The target was a RelE/ParE family toxin from an Arcobacteraceae toxin-antitoxin system.

Target sequence: MIITLHAAKRFLERVIGKTEFTNKDLELANAYLTKVLKNVVPTSVAKSFALPGFENQFYVVHKHNAIITIIPKRD

Starting antibody Fv, with heavy (HC) and light (LC) chains each numbered sequentially: VH: EVQLVESGGGLVQPGGSLRLSCAASGFTISNVIMHWVRQAPGKGLEWVGLILHGPGFIIYDPKFQDRATISADNSKNTAYLQMNSLRAEDTAVYYCARMINLGALYWGQGTLVTVSS VL: DIQMTQSPSSLSASVGDRVTITCRASRDIYDWLNWYQQKPGKAPKVLIYYADSLEEGVPSRFSGSGSGTDYTLTISSLQPEDFATYYCLQGSSTPRTFGQGTKVEIK

Co-folded model of the target and the binder:
């Protein structure tokens, strides 16, 4: 599972609410997302799934083995 | 089923320190962003900071950063707010809250801190 | 920091009145706005989240609207239990910031 730079930035911006962040913040976000998504098996049928730990709040959008972005779960 | 119970408030002299506790039940605090908010008597709401304990993100309003410490103990399912160098203007009800539903805060009942000589 | 300007600071209204309360953010907050009701001696209670989503159990007379920097809470027909102080909160960036509050009083 590859965490894109864009997905790490969206986690900081949308989940944490941090709009100015350091390389250390990006490293922590990448490590966290890698850890919580390590057992998720992406499928070509579904393009998104709930972010573990935030199942009522955020979806993870992926393409193959890459996490592309994180979006609000409206509903 | 879900509860947040703040404790540790009371009377403190200026210059003193206090640790507030937020005991959570019905959910695991390490999986949720927890906030601290305060309200001086007769005044509005003031955000103190947040913690997402799992990855270790802790963020303060800059005006508290030098004298506040937010932490959590997963084994006790409890979040903490340590305040040092207390002054009269720190007299307030201190609330903890969990964040869910796209940023909505669900609050405990608060604990009163009174700073007076 | 994002400043939230809430207006009016207070208002007097009668039961059955339509009440509107506004919050203006100093920059775009991308619908990350919540509304809270607080009665004396009680913790705040969420009414609306993500600009316009009604919290479960909140009466449908409450609604939220707006986008960008301008957001509105509307009470379509004020009831006796709605006399309280209302706050907006932006969740777009840290530090999170509240509006100064609007006290709704009986006329």
């Amino acid at each position: 599972m590859i965490i894109t730079l864009h997905a790490a930035k969206r986690f900081l911006e949308r989940v944490i609410g941090k709009t100015e962040f350091t390389n250390k913040d990006l490293e922590l976000a990448n490590a966290y997302l890698t850890k919580v998504l390590k057992n998720v098996v992406p499928t070509s049928v579904a393009k998104s799934f709930a972010l573990p730990g935030f199942e009522n709040q955020f979806y993870v959008v992926h393409k193959h083995n890459a996490i592309i972005t994180i979006i609000p779960k409206r509903d | 089923e879900v509860q947040l119970v703040e404790s540790g408030g009371g009377l403190v002299q200026p210059g003193g320190s206090l640790r507030l506790s937020c005991a959570a039940s019905g959910f695991t605090i390490s999986n949720v962003i927890m906030h601290w908010v305060r309200q001086a008597p007769g005044k509005g709401l003031e955000w103190v900071g947040l913690i997402l304990h799992g990855p270790g993100f802790i963020i303060y309003d800059p005006k508290f950063q030098d004298r506040a410490t937010i932490s959590a103990d997963n084994s006790k399912n409890t979040a903490y707010l340590q305040m040092n160098s207390l002054r009269a203007e720190d007299t307030a009800v201190y609330y903890c809250a969990r964040m869910i539903n796209l940023g909505a805060l669900y609050w405990g009942q608060g604990t009163l801190v009174t700073v007076s000589s | 920091d994002i400043q939230m300007t809430q207006s009016p600071s207070s208002l007097s209204a009668s039961v059955g009145d339509r009440v509107t309360i506004t919050c203006r953010a100093s920059r775009d907050i991308y619908d990350w706005l919540n509304w809270y009701q607080q009665k004396p001696g009680k913790a705040p209670k969420v009414l609306i989240y993500y600009a316009d989503s009604l919290e479960e159990g909140v009466p449908s007379r409450f609604s939220g609207s707006g986008s960008g920097t301008d957001y509105t809470l509307t009470i379509s027909s004020l009831q006796p239990e709605d006399f309280a102080t209302y706050y907006c909160l932006q969740g777009s960036s840290t530090p999170r910031t509240f509006g100064q509050g609007t006290k709704v009083e009986i006329k």

All structures and binding outcomes here were computed, not measured.

The first trial evaluated LC Ser93 to Thr, and the resulting binder was predicted to be looser than the starting design, which remained the parent sequence. The CDR-L3 serine had only grazed target Gly17 and Thr19. The variant had no reliable pose, which such slight contacts did not explain.

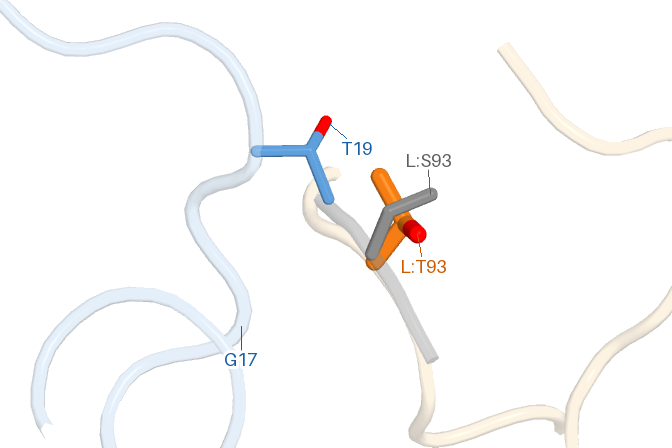
LC Ser93 to Thr near target Gly17 and Thr19, with the old side chain gray, the new one orange and target residues blue. Throughout, dashed lines are the polar contacts of just the one model drawn; a bond that most other predictions lack is treated as absent in the text.

The LC Tyr50 to Arg substitution in CDR-L2 seemed to hurt predicted binding and was dropped. Tyrosine had packed against target Pro72 and Arg74. Arginine put a positive charge beside target Arg74, which lost its salt bridge with LC Asp52, so repulsion was a likely cause.

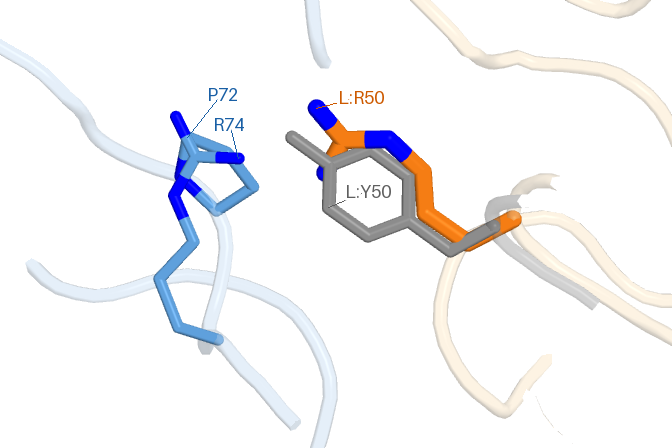
LC Tyr50 to Arg with target Pro72 and Arg74.

Together, HC Leu52 to Trp and HC Ile100 to Leu severely compromised predicted affinity and were discarded. HC Leu52 in CDR-H2 had rested on target Ile16 and Phe54, while HC Ile100 in CDR-H3 had hardly reached target Gln57. No dependable pose emerged. Tryptophan may have been too bulky, though it was not tested alone.

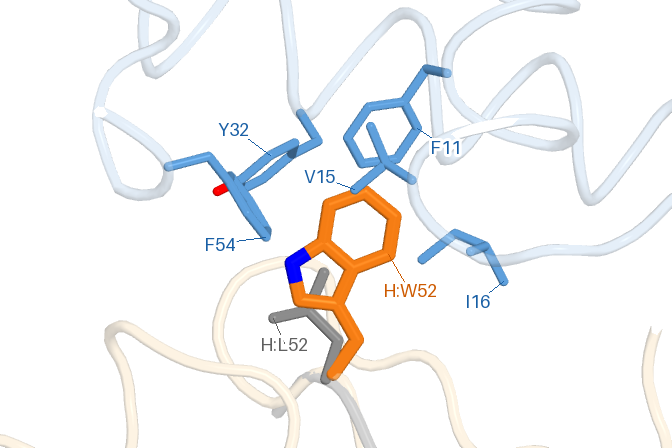
HC Leu52 to Trp, laid onto the earlier pose, with target Phe11, Val15, Ile16, Tyr32 and Phe54.

The variant with LC Asp52 to Ser and LC Arg96 to Val was classed as strongly affinity-lowering in the prediction and was rejected. The CDR-L2 aspartate had formed a salt bridge with target Arg74, and the CDR-L3 arginine had hydrogen-bonded to the backbone of target Ile16. Neither replacement could supply the same interaction, which may explain why no convincing pose was found.

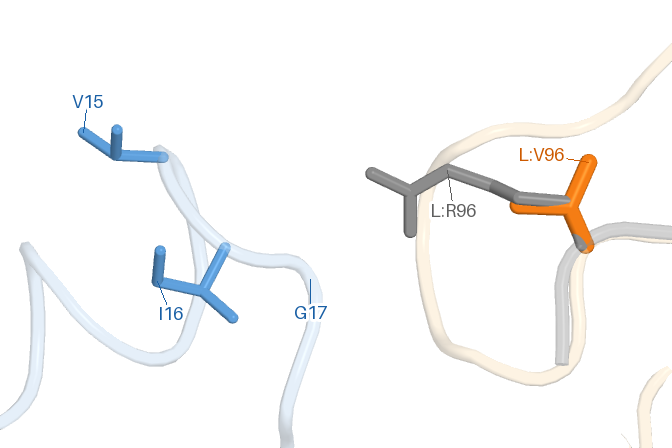
LC Arg96 to Val with target Val15, Ile16 and Gly17.

HC Phe57 to Ile and HC Leu102 to Arg came next, giving a predicted binder far looser than the parent sequence, which stayed. HC Phe57 in CDR-H2 had covered the target's helical residues Phe11, Leu12, Ile16 and Leu28, and HC Leu102 in CDR-H3 had lain against target Gln57, Pro72 and Lys73. The variant could not be placed with confidence. Losing the ring or adding positive charge near target Lys73 could each have contributed.

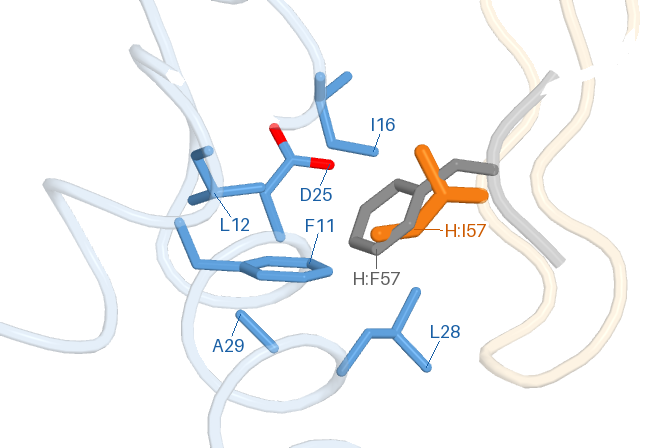
HC Phe57 to Ile with target Phe11, Leu12, Ile16, Asp25, Leu28 and Ala29.

Changing HC Pro55 to Ala and HC Met99 to Gln seemed to help predicted binding, and both entered the parent sequence. The CDR-H2 alanine packed on target Tyr32 as proline had. In CDR-H3, methionine's marginal contacts gave way to a backbone hydrogen bond with target Gln57. HC Asn31 also gained packing on target Tyr32, HC Gly54 a backbone hydrogen bond to target Lys35, and HC Phe57 packing on target Asp25. Removing proline may have let CDR-H2 settle closer, but neither substitution was isolated.

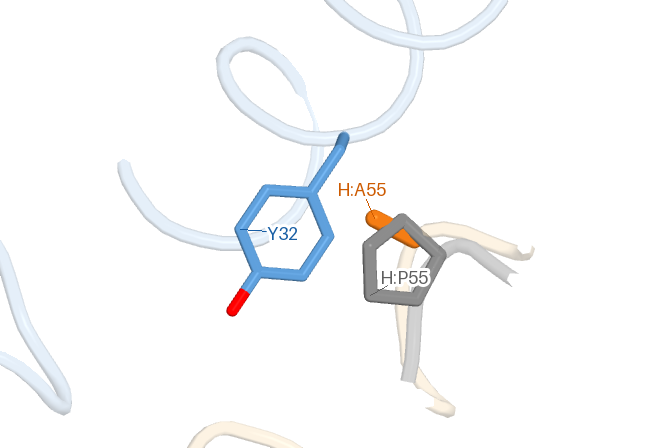
HC Pro55 to Ala with target Tyr32.

HC Phe57 to Leu, paired with LC Tyr49 to Arg, reduced predicted affinity and was not kept. Leucine still met target Leu12, Ile16 and Leu28, but no longer Phe11, Asp25 or Ala29, suggesting that it was too small for this surface. The framework tyrosine had only brushed target Asp75, and arginine found no steady partner. Although HC Leu52 and HC Asn101 gained contacts, HC Gln99 lost its bond to target Gln57 and HC Leu102 lost some packing.

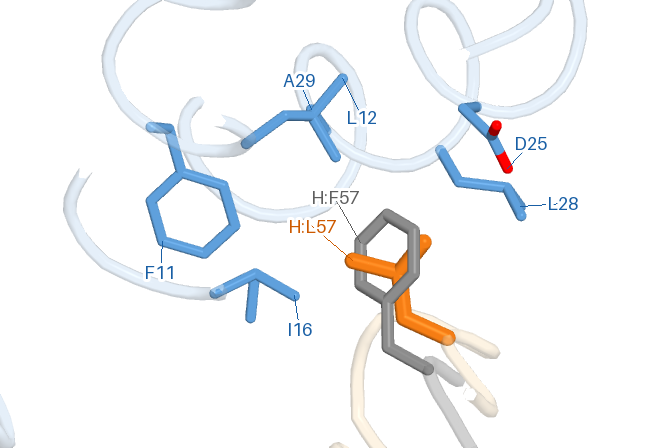
HC Phe57 to Leu with target Phe11, Leu12, Ile16, Asp25, Leu28 and Ala29.

The combination of HC Ile59 to Tyr and LC Arg96 to Leu was predicted to be affinity-lowering and was set aside. In CDR-H2, tyrosine kept isoleucine's packing on target Lys18, reached target Ile16 and hydrogen-bonded to target Asp25. LC Leu96, however, made no lasting contact. Losing arginine's bond to the target Ile16 backbone may have outweighed the gains, or the tyrosine may itself have been a cost.

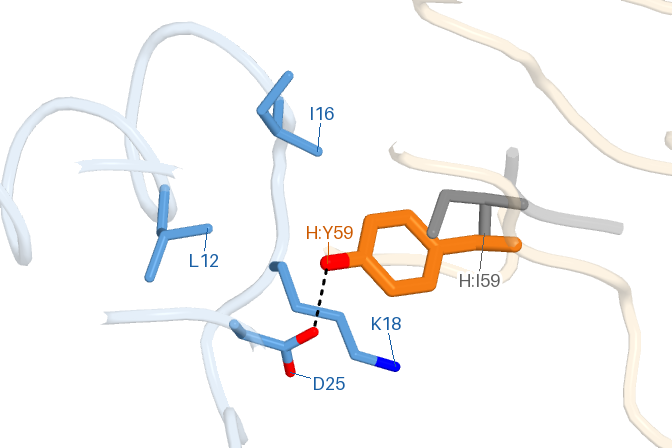
HC Ile59 to Tyr with target Leu12, Ile16, Lys18 and Asp25.

With HC Ile33 to Leu and LC Thr94 to Val, the binder was predicted to be tighter, and it became the parent sequence. The CDR-H1 leucine packed on target Val15 and Phe54, just as isoleucine had. The CDR-L3 valine kept the backbone-to-backbone hydrogen bond with target Gly17 and added packing on target Lys18, whose long aliphatic stem can suit a nonpolar neighbor. Meanwhile, HC Ile59 lost its packing on that lysine, and LC Tyr50 its packing on target Pro72. Either substitution could have carried the gain.

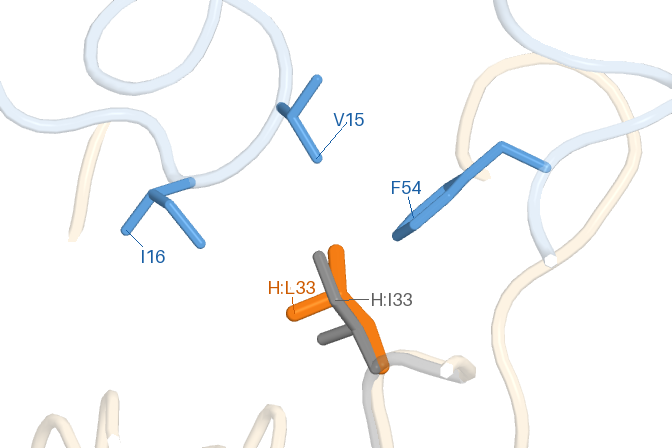
HC Ile33 to Leu with target Val15, Ile16 and Phe54.

Substituting HC Leu33 to Tyr and HC Leu50 to Arg appeared to hurt predicted binding badly, and neither was retained. The antibody took a different pose. HC Tyr33 left target Val15 and Phe54 for Arg14, Ile16 and Gly17, bonding to the Arg14 backbone. In CDR-H2, HC Arg50 traded leucine's faint contact with target Ile16 for a hydrogen bond to target Gln57. These larger, more polar side chains probably did not fit the original hydrophobic contact.

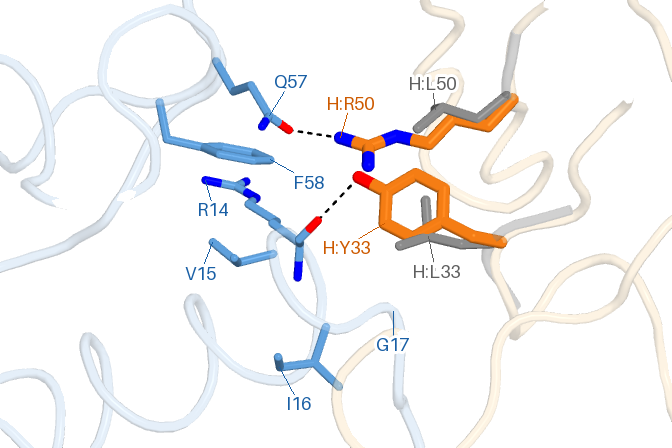
HC Leu33 to Tyr and HC Leu50 to Arg, with the old binder laid onto the new pose, beside target Arg14, Val15, Ile16, Gly17, Gln57 and Phe58.

HC Gly54 to Asn in CDR-H2 largely spared predicted affinity, and the parent sequence was left as it was. Glycine's backbone hydrogen bond to target Lys35 disappeared, and asparagine only skimmed target Tyr32, so that bond was apparently dispensable.

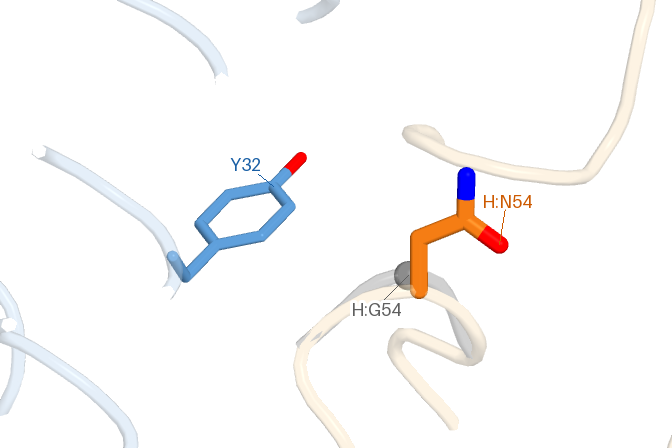
HC Gly54 to Asn with target Tyr32.

The variant carrying HC Phe57 to Thr and HC Gln99 to Met was rated sharply affinity-lowering in the model and was dropped. Of the helical surface that phenylalanine had covered, threonine reached only target Ile16. Methionine kept the backbone bond to target Gln57 but lost glutamine's side-chain bond. New light-chain bonds to target Arg74 did not compensate. The lost packing was a plausible main cause, though the two substitutions were not separated.

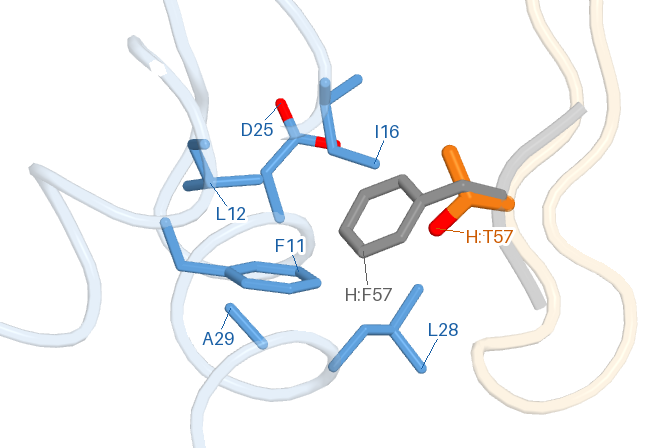
HC Phe57 to Thr with target Phe11, Leu12, Ile16, Asp25, Leu28 and Ala29.

Another trial evaluated HC Ile59 to Tyr with HC Leu102 to Gln, and the predicted binder was looser than the parent sequence, which stood. Where isoleucine had barely reached, tyrosine again packed on target Ile16 and Lys18 and bonded to target Asp25. Glutamine exchanged leucine's packing for hydrogen bonds to the backbones of target Asn56 and Lys73. These added contacts did not account for the decline.

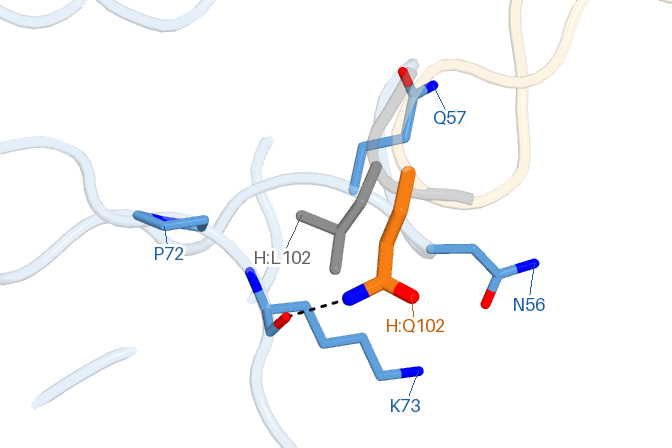
HC Leu102 to Gln with target Asn56, Gln57, Pro72 and Lys73.

HC Val32 to Tyr with HC Leu102 to Ser seemed to do little to predicted binding, so neither was adopted. The CDR-H1 valine had scarcely met target Gly53, and tyrosine made no steady contact. Serine gave up leucine's packing, but neighboring HC Asn101 gained packing on target Phe54 and a backbone bond with target Asn56. HC Asn31 lost target Tyr32, and HC Leu33 lost target Val15. Gains and losses may have canceled.

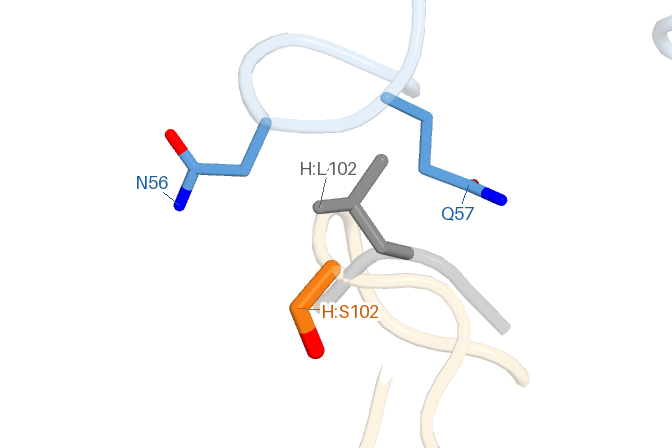
HC Leu102 to Ser, with the old binder laid onto the new pose, beside target Asn56 and Gln57.

HC Leu33 to Ile and HC Ala55 to Pro, both returns to starting residues, compromised predicted affinity and were rejected. Isoleucine kept the same partners, and proline touched target Ala31 as well as Tyr32. However, the contacts of HC Asn31, HC Gly54 and HC Phe57 that had arrived with HC Ala55 vanished. This hinted that proline constrained CDR-H2 unfavorably, although isoleucine could have shared responsibility.

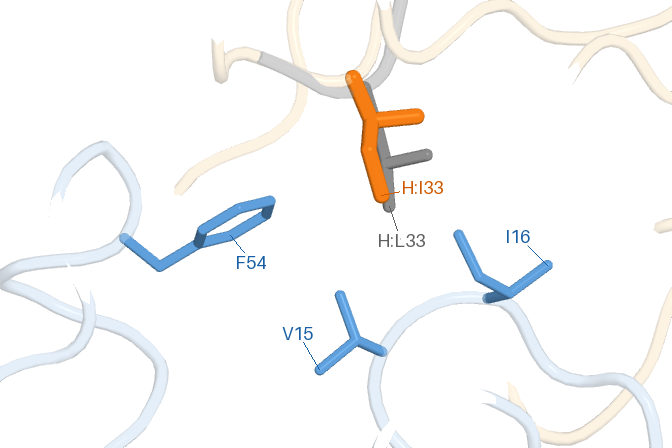
HC Leu33 to Ile with target Val15, Ile16 and Phe54.

The HC Leu102 to Gly variant was predicted to be affinity-enhancing and became the parent sequence. Leucine's packing on target Gln57, Pro72 and Lys73 was replaced by a backbone-to-backbone hydrogen bond with target Asn56. HC Asn101 also bonded to target Asn56, LC Tyr50 gained a backbone bond to target Arg74, and HC Ile59 packed on target Ile16. Since HC Gln102 had made the same backbone bond in a weaker variant, glycine's small size or flexibility probably mattered too.

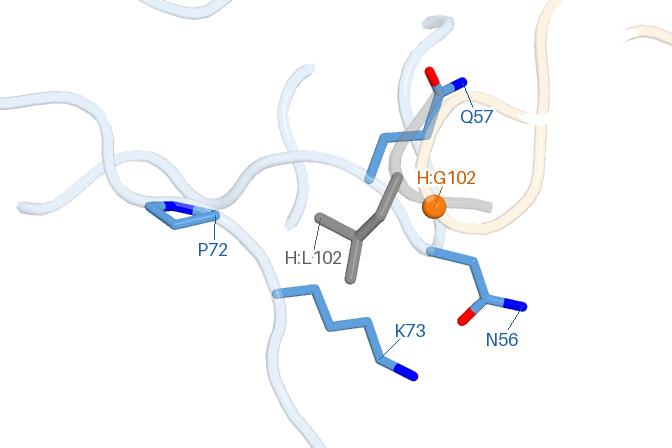
HC Leu102 to Gly with target Asn56, Gln57, Pro72 and Lys73.

This last design was the best overall, with a confidently modeled interface and far stronger predicted binding than the start. It carried HC Ile33 to Leu, HC Pro55 to Ala, HC Met99 to Gln, HC Leu102 to Gly and LC Thr94 to Val.

Final sequence: VH: EVQLVESGGGLVQPGGSLRLSCAASGFTISNVLMHWVRQAPGKGLEWVGLILHGAGFIIYDPKFQDRATISADNSKNTAYLQMNSLRAEDTAVYYCARQINGGALYWGQGTLVTVSS VL: DIQMTQSPSSLSASVGDRVTITCRASRDIYDWLNWYQQKPGKAPKVLIYYADSLEEGVPSRFSGSGSGTDYTLTISSLQPEDFATYYCLQGSSVPRTFGQGTKVEIK

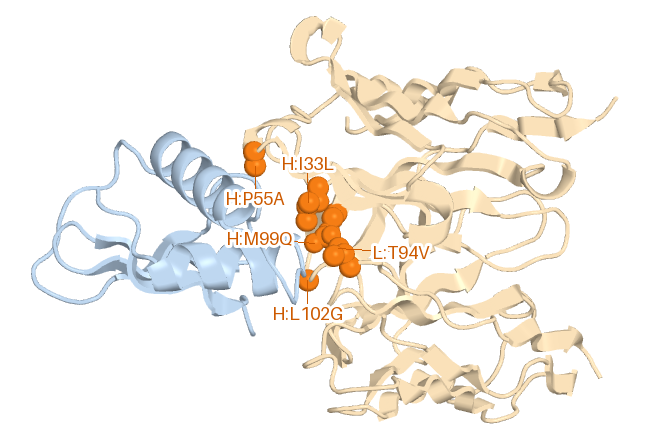
The final complex, with the target pale blue, the binder pale orange and side chains that differ from the start as orange spheres.

The predictions favored a broad aromatic side chain at HC Phe57, covering the target's helical surface around Phe11, Leu12, Ile16 and Leu28. Medium aliphatic residues at HC Leu33 and HC Leu52 suited target Phe54, and small HC Ala55 suited target Tyr32. Against the target's Asn56 and Gln57 loop, they favored polar HC Gln99 and HC Asn101, with no side chain at HC 102. In the light chain, the favored design had aromatic LC Trp32 on target Phe58 and Pro72, LC Tyr50 with acidic LC Asp31 and LC Asp52 around target Arg74, nonpolar LC Val94 on target Lys18, and LC Arg96 donating a hydrogen bond to the target Ile16 backbone.

Single substitutions argued against positive charge beside target Arg74 and against threonine at LC 93. Paired substitutions, with less certainty, argued against shrinking HC Phe57, replacing LC Arg96, restoring proline at HC 55, or adding bulk at HC 33, 50, 52 or 59. Extra contacts alone did not reliably improve predicted binding.